# Point mutations in a minibinder against a superinfection exclusion protein

The target is a superinfection exclusion protein from Alkanindiges hydrocarboniclasticus, possibly a single domain of it. The binder is a 93-residue helical miniprotein.

Target sequence: MTGSKPDNNTAINNQAGNFKNPLRVWWIPQFPMDEPFYVAVNTVEEGRLIMDTLAKYDIFQFENRIKPDYSNAGGLEEFEDGEWHEWQNEEGDTIDDLLRAEAGV

Starting binder: GLSKELQLIVVRQQARDFLPNRDELLKQGIIDKDLDGFDLSDENDAKIIADYFIDYAKNYLPPGNPAKQILAGYSEDEKKELVLEAIKMIVKQ

The site on the target combines an aromatic and aliphatic patch (W26, I28, F31, P36, Y38) with acidic residues on strands (E77, E86) and a charged helix (D96, D97, R100). The binder's first helix supplies most of the contacts, assisted by the N-terminal loop and helix 4.

Nothing here was assayed, so all structures and effects on binding are model predictions. Each mutant is built on, and compared with, the best design so far, called the incumbent. Mutations always refer to binder residues.

## L6->M

L6->M is predicted to be advantageous and becomes the incumbent. In helix 1, leucine packs only against target W26, whereas methionine also reaches P36 and Y38. The longer, unbranched chain probably fits this patch better, even though binder V10 loses contact with target W26 and F31.

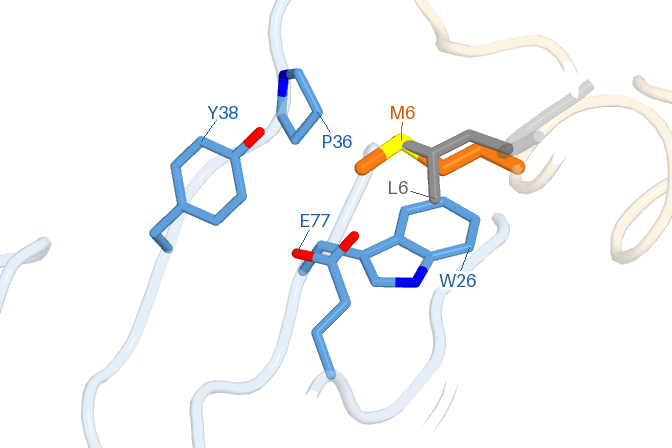
L6->M beside target W26, P36, Y38 and E77, with the old side chain gray, the new one orange and target residues blue. Only one of the repeated predictions is pictured each time, with dashes for its possible hydrogen bonds; the text follows the consensus of the predictions, so the two can differ.

## P66->L + Q69->Y

This pair in helix 4 is computed to be unfavorable. Leucine extends proline's contact with target F31 to I28, S71, N72 and A73, while tyrosine moves position 69 from target P32 to F31. Binder L2 loses F31, perhaps through crowding, but the contacts do not clearly explain the result.

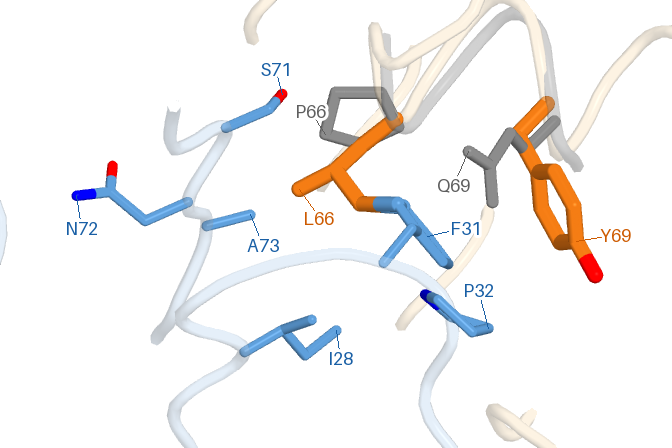
P66->L + Q69->Y with target I28, F31, P32, S71, N72 and A73.

## Q13->R + R16->K

The double mutant is expected to be a stronger binder, and both mutations are carried forward. Arginine at 13 keeps the hydrogen bond to the target's G74 backbone and turns a hydrogen bond with D96 into a salt bridge. Lysine at 16 still pairs with target D97, without the close like-charge approach to R100. Either change could suit the charged target helix.

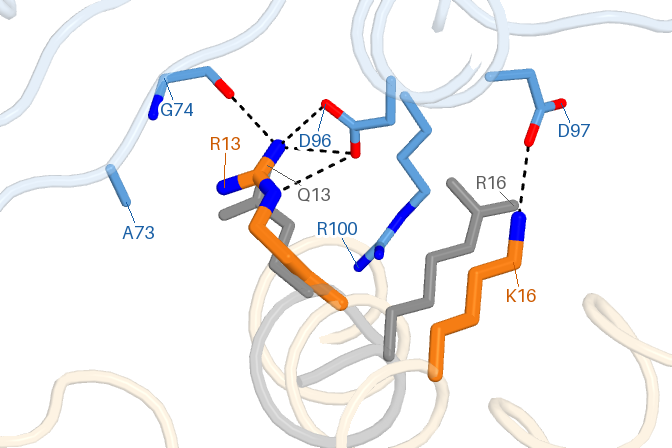
Q13->R + R16->K with target G74, D96, D97 and R100.

## G1->M + R12->K

Together these mutations are predicted to be severely damaging. The N-terminal methionine adds a backbone hydrogen bond with target D34. In helix 1, arginine bridges target E86 and D96, but lysine holds only E86. The lost bridge is a plausible cause, although this mutant does not separate the two changes.

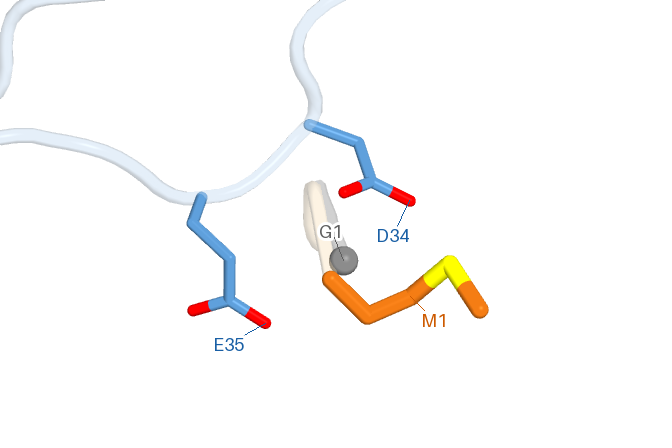
G1->M beside target D34 and E35.

## I9->W + K16->W

A much weaker binder is expected from these two helix 1 tryptophans. Position 9 keeps its packing on target W26 and E86 and adds E77, while binder E5 loses its hydrogen bond to the target's E86 backbone. Position 16 still lies against target R100 but forfeits the D97 salt bridge. Bulk and lost charge may both contribute.

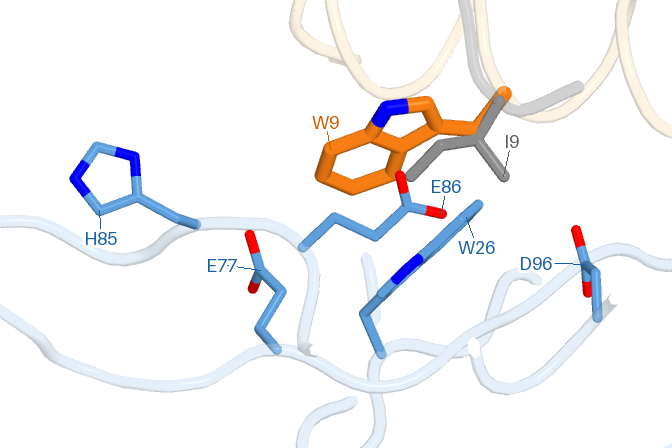
I9->W with target W26, E77, H85, E86 and D96.

## L2->E + E5->R

The combination is predicted to be deleterious. Glutamate at 2 hydrogen-bonds to target Y38, giving up leucine's packing on I28, F31 and D34 and its backbone bond to D34. Arginine at 5 turns repulsion from target E77 into a salt bridge, but approaches R24 and loses the E86 backbone bond. The new pairings apparently do not repay these losses.

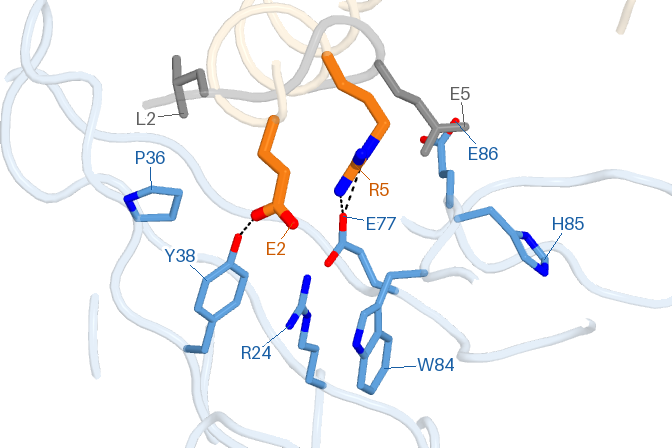
L2->E + E5->R with target R24, P36, Y38, E77 and E86.

## M6->Q + D32->N

These mutations are predicted to be neutral, and the incumbent stays. Glutamine keeps target W26 and exchanges packing on P36 and Y38 for hydrogen bonds to Y38 and E77. Binder position 32, in a loop, has no persistent target contact in either form. Position 6 therefore seems able to accept a long polar side chain.

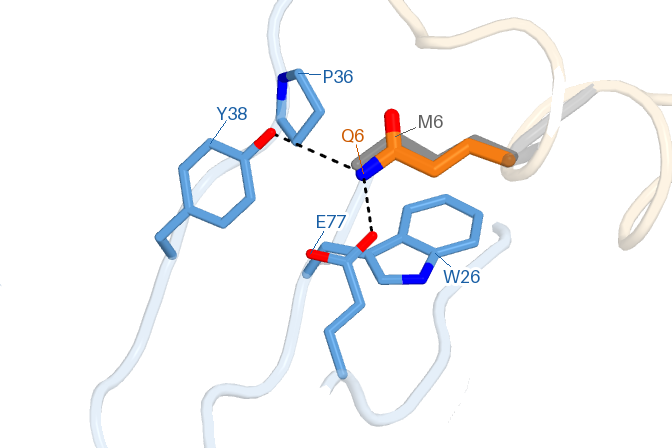
M6->Q with target W26, P36, Y38 and E77.

## G1->Y + I9->L

This mutant is computed to be unfavorable. Tyrosine rests against target D34 but loses glycine's backbone hydrogen bond to E35. Leucine at 9 retains target E86 but not W26, and binder E5 again loses its backbone bond to target E86. Isoleucine's shape may matter, though its effect is not isolated.

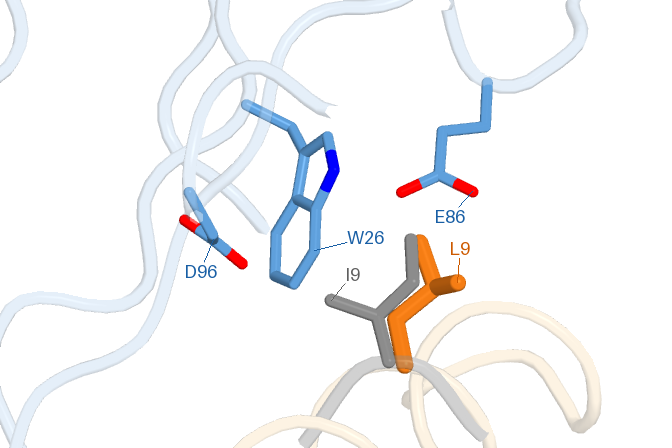
I9->L with target W26, E86 and D96.

## R12->Y + R13->W

The prediction for this pair is strongly deleterious. The arginines form salt bridges to target E86 and D96, which neutral aromatic rings cannot reproduce. The mutant cannot be placed reliably on the target, so its contacts are unknown and the loss of charge is only a likely explanation.

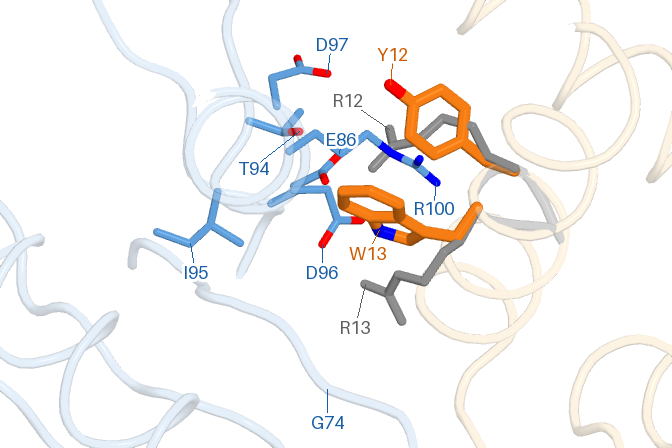
R12->Y + R13->W laid onto the incumbent's pose, with target G74, E86, D96, D97 and R100.

## R12->K

On its own, R12->K is expected to give a weaker binder. Lysine keeps the salt bridge to target E86 but loses D96, and binder Q93 loses its hydrogen bond to target D97. Charge alone is evidently insufficient, perhaps because arginine's longer reach and broad guanidinium group fit better between these acids.

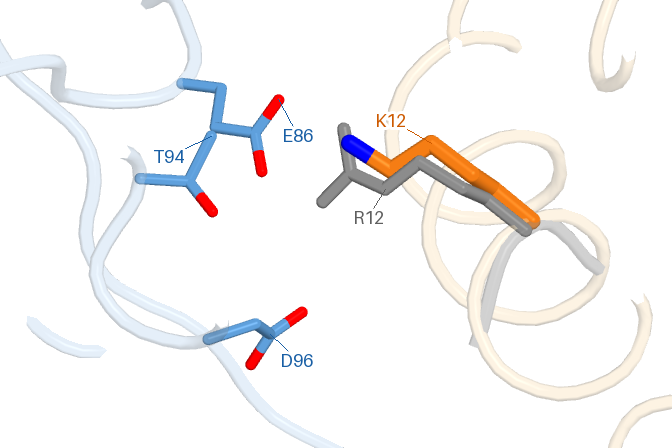
R12->K with target E86, T94 and D96.

## M6->V

Valine at position 6 is predicted to be damaging. It touches target W26 but falls short of P36 and Y38, which methionine covers. This supports a need for length, and valine's low helix propensity may add to the cost.

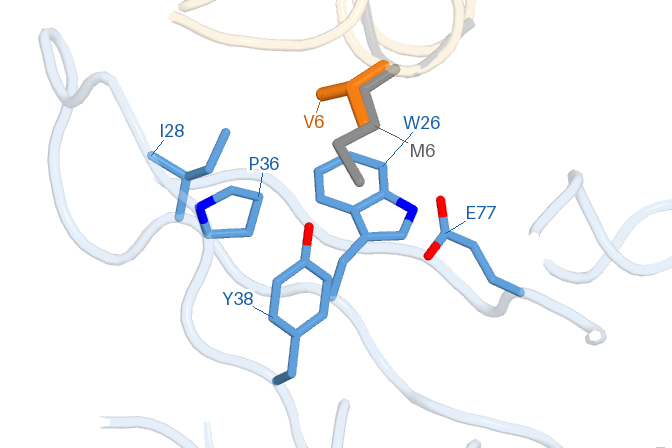
M6->V with target W26, I28, P36, Y38 and E77.

## M6->L + K16->R

Restoring these two starting residues is computed to be unfavorable. Leucine again contacts only target W26, losing P36 and Y38. Arginine keeps the bridge to target D97 but brings its charge close to R100. Both changes reverse features of earlier gains, and their shares cannot be separated here.

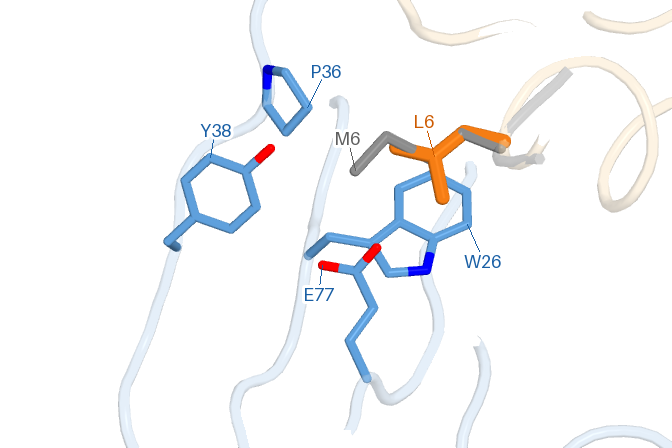
M6->L with target W26, P36, Y38 and E77.

## L2->A + R12->K

This mutant is expected to be a far weaker binder. Alanine makes no lasting contact where leucine lies against target I28, F31 and D34, and lysine again loses target D96. The decline exceeds that of R12->K alone, suggesting that binder L2 anchors the N-terminal loop.

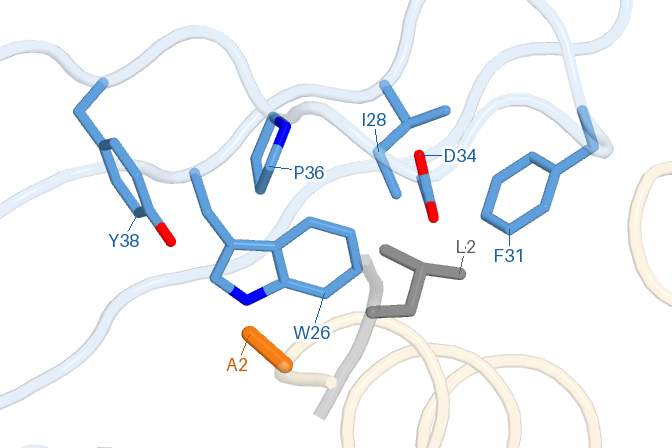
L2->A with target I28, F31, D34 and P36.

## R12->H

R12->H is predicted to be highly damaging. Histidine, shorter and mostly uncharged, keeps neither salt bridge to target E86 and D96, and binder I9 loses target W26. The penalty is larger than for lysine, consistent with the E86 bridge being important.

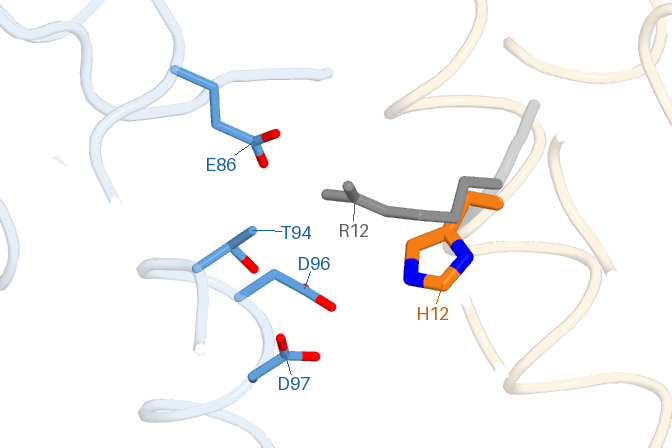
R12->H with target E86, T94, D96 and D97.

## I9->R

The computed effect of I9->R is unfavorable. Arginine keeps isoleucine's packing on target W26 and E86 and adds a salt bridge to E77. However, binder G1 and L2 lose their backbone hydrogen bonds to target E35 and D34. The larger side chain may shift the N-terminal end of the binder.

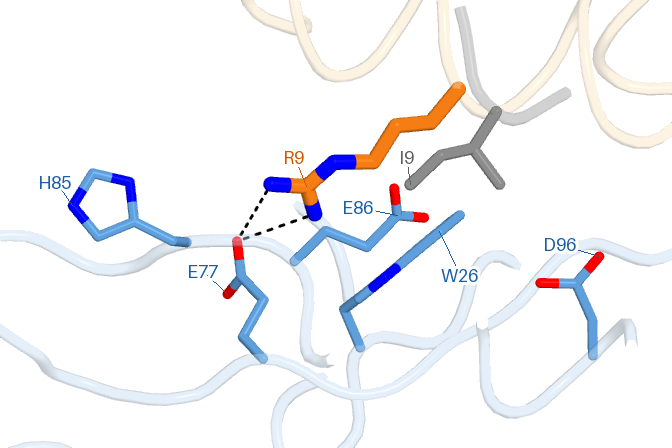
I9->R with target W26, E77, H85, E86 and D96.

## M6->K + R13->N

This pair is predicted to be beneficial and becomes the incumbent. Lysine still packs on target W26 and P36 and, while losing Y38 and approaching R24, gains a salt bridge to E77. Asparagine lies against target D96, without arginine's salt bridge or its bond to the G74 backbone. The E77 pairing is an appealing explanation, but neither mutation is tested alone.

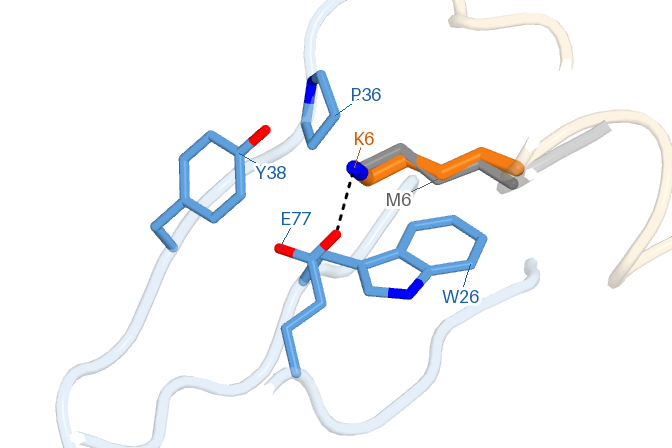
M6->K with target W26, P36, Y38 and E77.

## E5->V + P66->A

A weaker binder is expected from these substitutions. Valine removes the repulsion from target E77, but also the hydrogen bond to the E86 backbone, and makes no stable contact. Alanine in helix 4 keeps target F31 but loses S71, and binder I9 loses target W26. The lost contacts seem to outweigh the relieved repulsion.

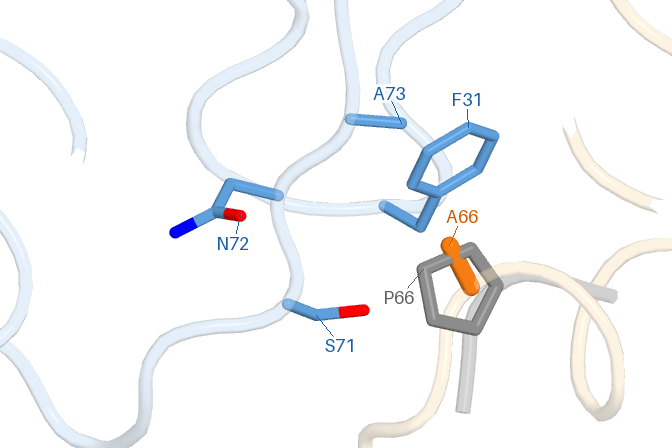
P66->A with target F31, S71, N72 and A73.

## K16->I

K16->I is predicted to be deleterious. Isoleucine packs on target R100 in place of lysine's salt bridge to D97, and binder Q93 loses its hydrogen bonds to target G92 and D97. Binder R12 regains its bridge to target D96, but apparently this does not make up for the losses.

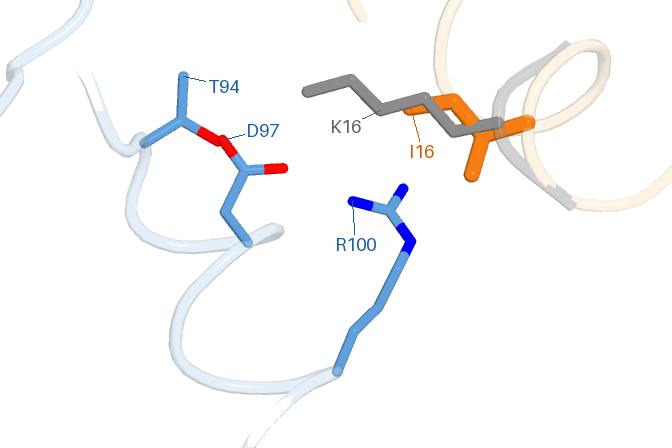
K16->I with target T94, D97 and R100.

## The final design and the target's preferences

The best design overall carries L6->K + Q13->N + R16->K relative to the start. It is expected to be a much stronger binder, and its interface is modelled with confidence.

Final binder: GLSKEKQLIVVRNQAKDFLPNRDELLKQGIIDKDLDGFDLSDENDAKIIADYFIDYAKNYLPPGNPAKQILAGYSEDEKKELVLEAIKMIVKQ

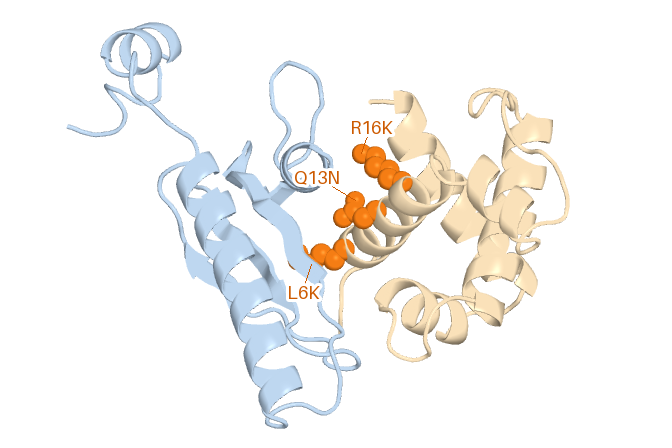
The final complex, with the target pale blue, the binder pale orange and side chains that differ from the start as orange spheres.

The predictions favor a helix that packs on the target's aromatic patch and presents positive charges to its acids. Binder position 12 is especially sensitive and prefers arginine, which pairs with target E86 and, in some designs, D96. Position 16 favors lysine facing target D97, while binder D17 pairs with target R100. Position 13 accommodates arginine or asparagine beside target D96.

At binder position 6, the predictions favor a long, unbranched side chain that crosses target W26 and reaches P36, Y38 or E77, as methionine, glutamine and lysine do. Binder L2 on target I28 and F31, and I9 on target W26, are best kept. The same appears true of binder E5 at the target's E86 backbone and P66 against target F31 and S71, although both are changed only in pairs.

The predictions disfavor short or branched residues at binder position 6, any tested replacement of R12, loss of the positive charge at 16, and aromatic substitutions along the contact face of helix 1. An added salt bridge or wider packing is not reliably favored when existing contacts are lost along with it.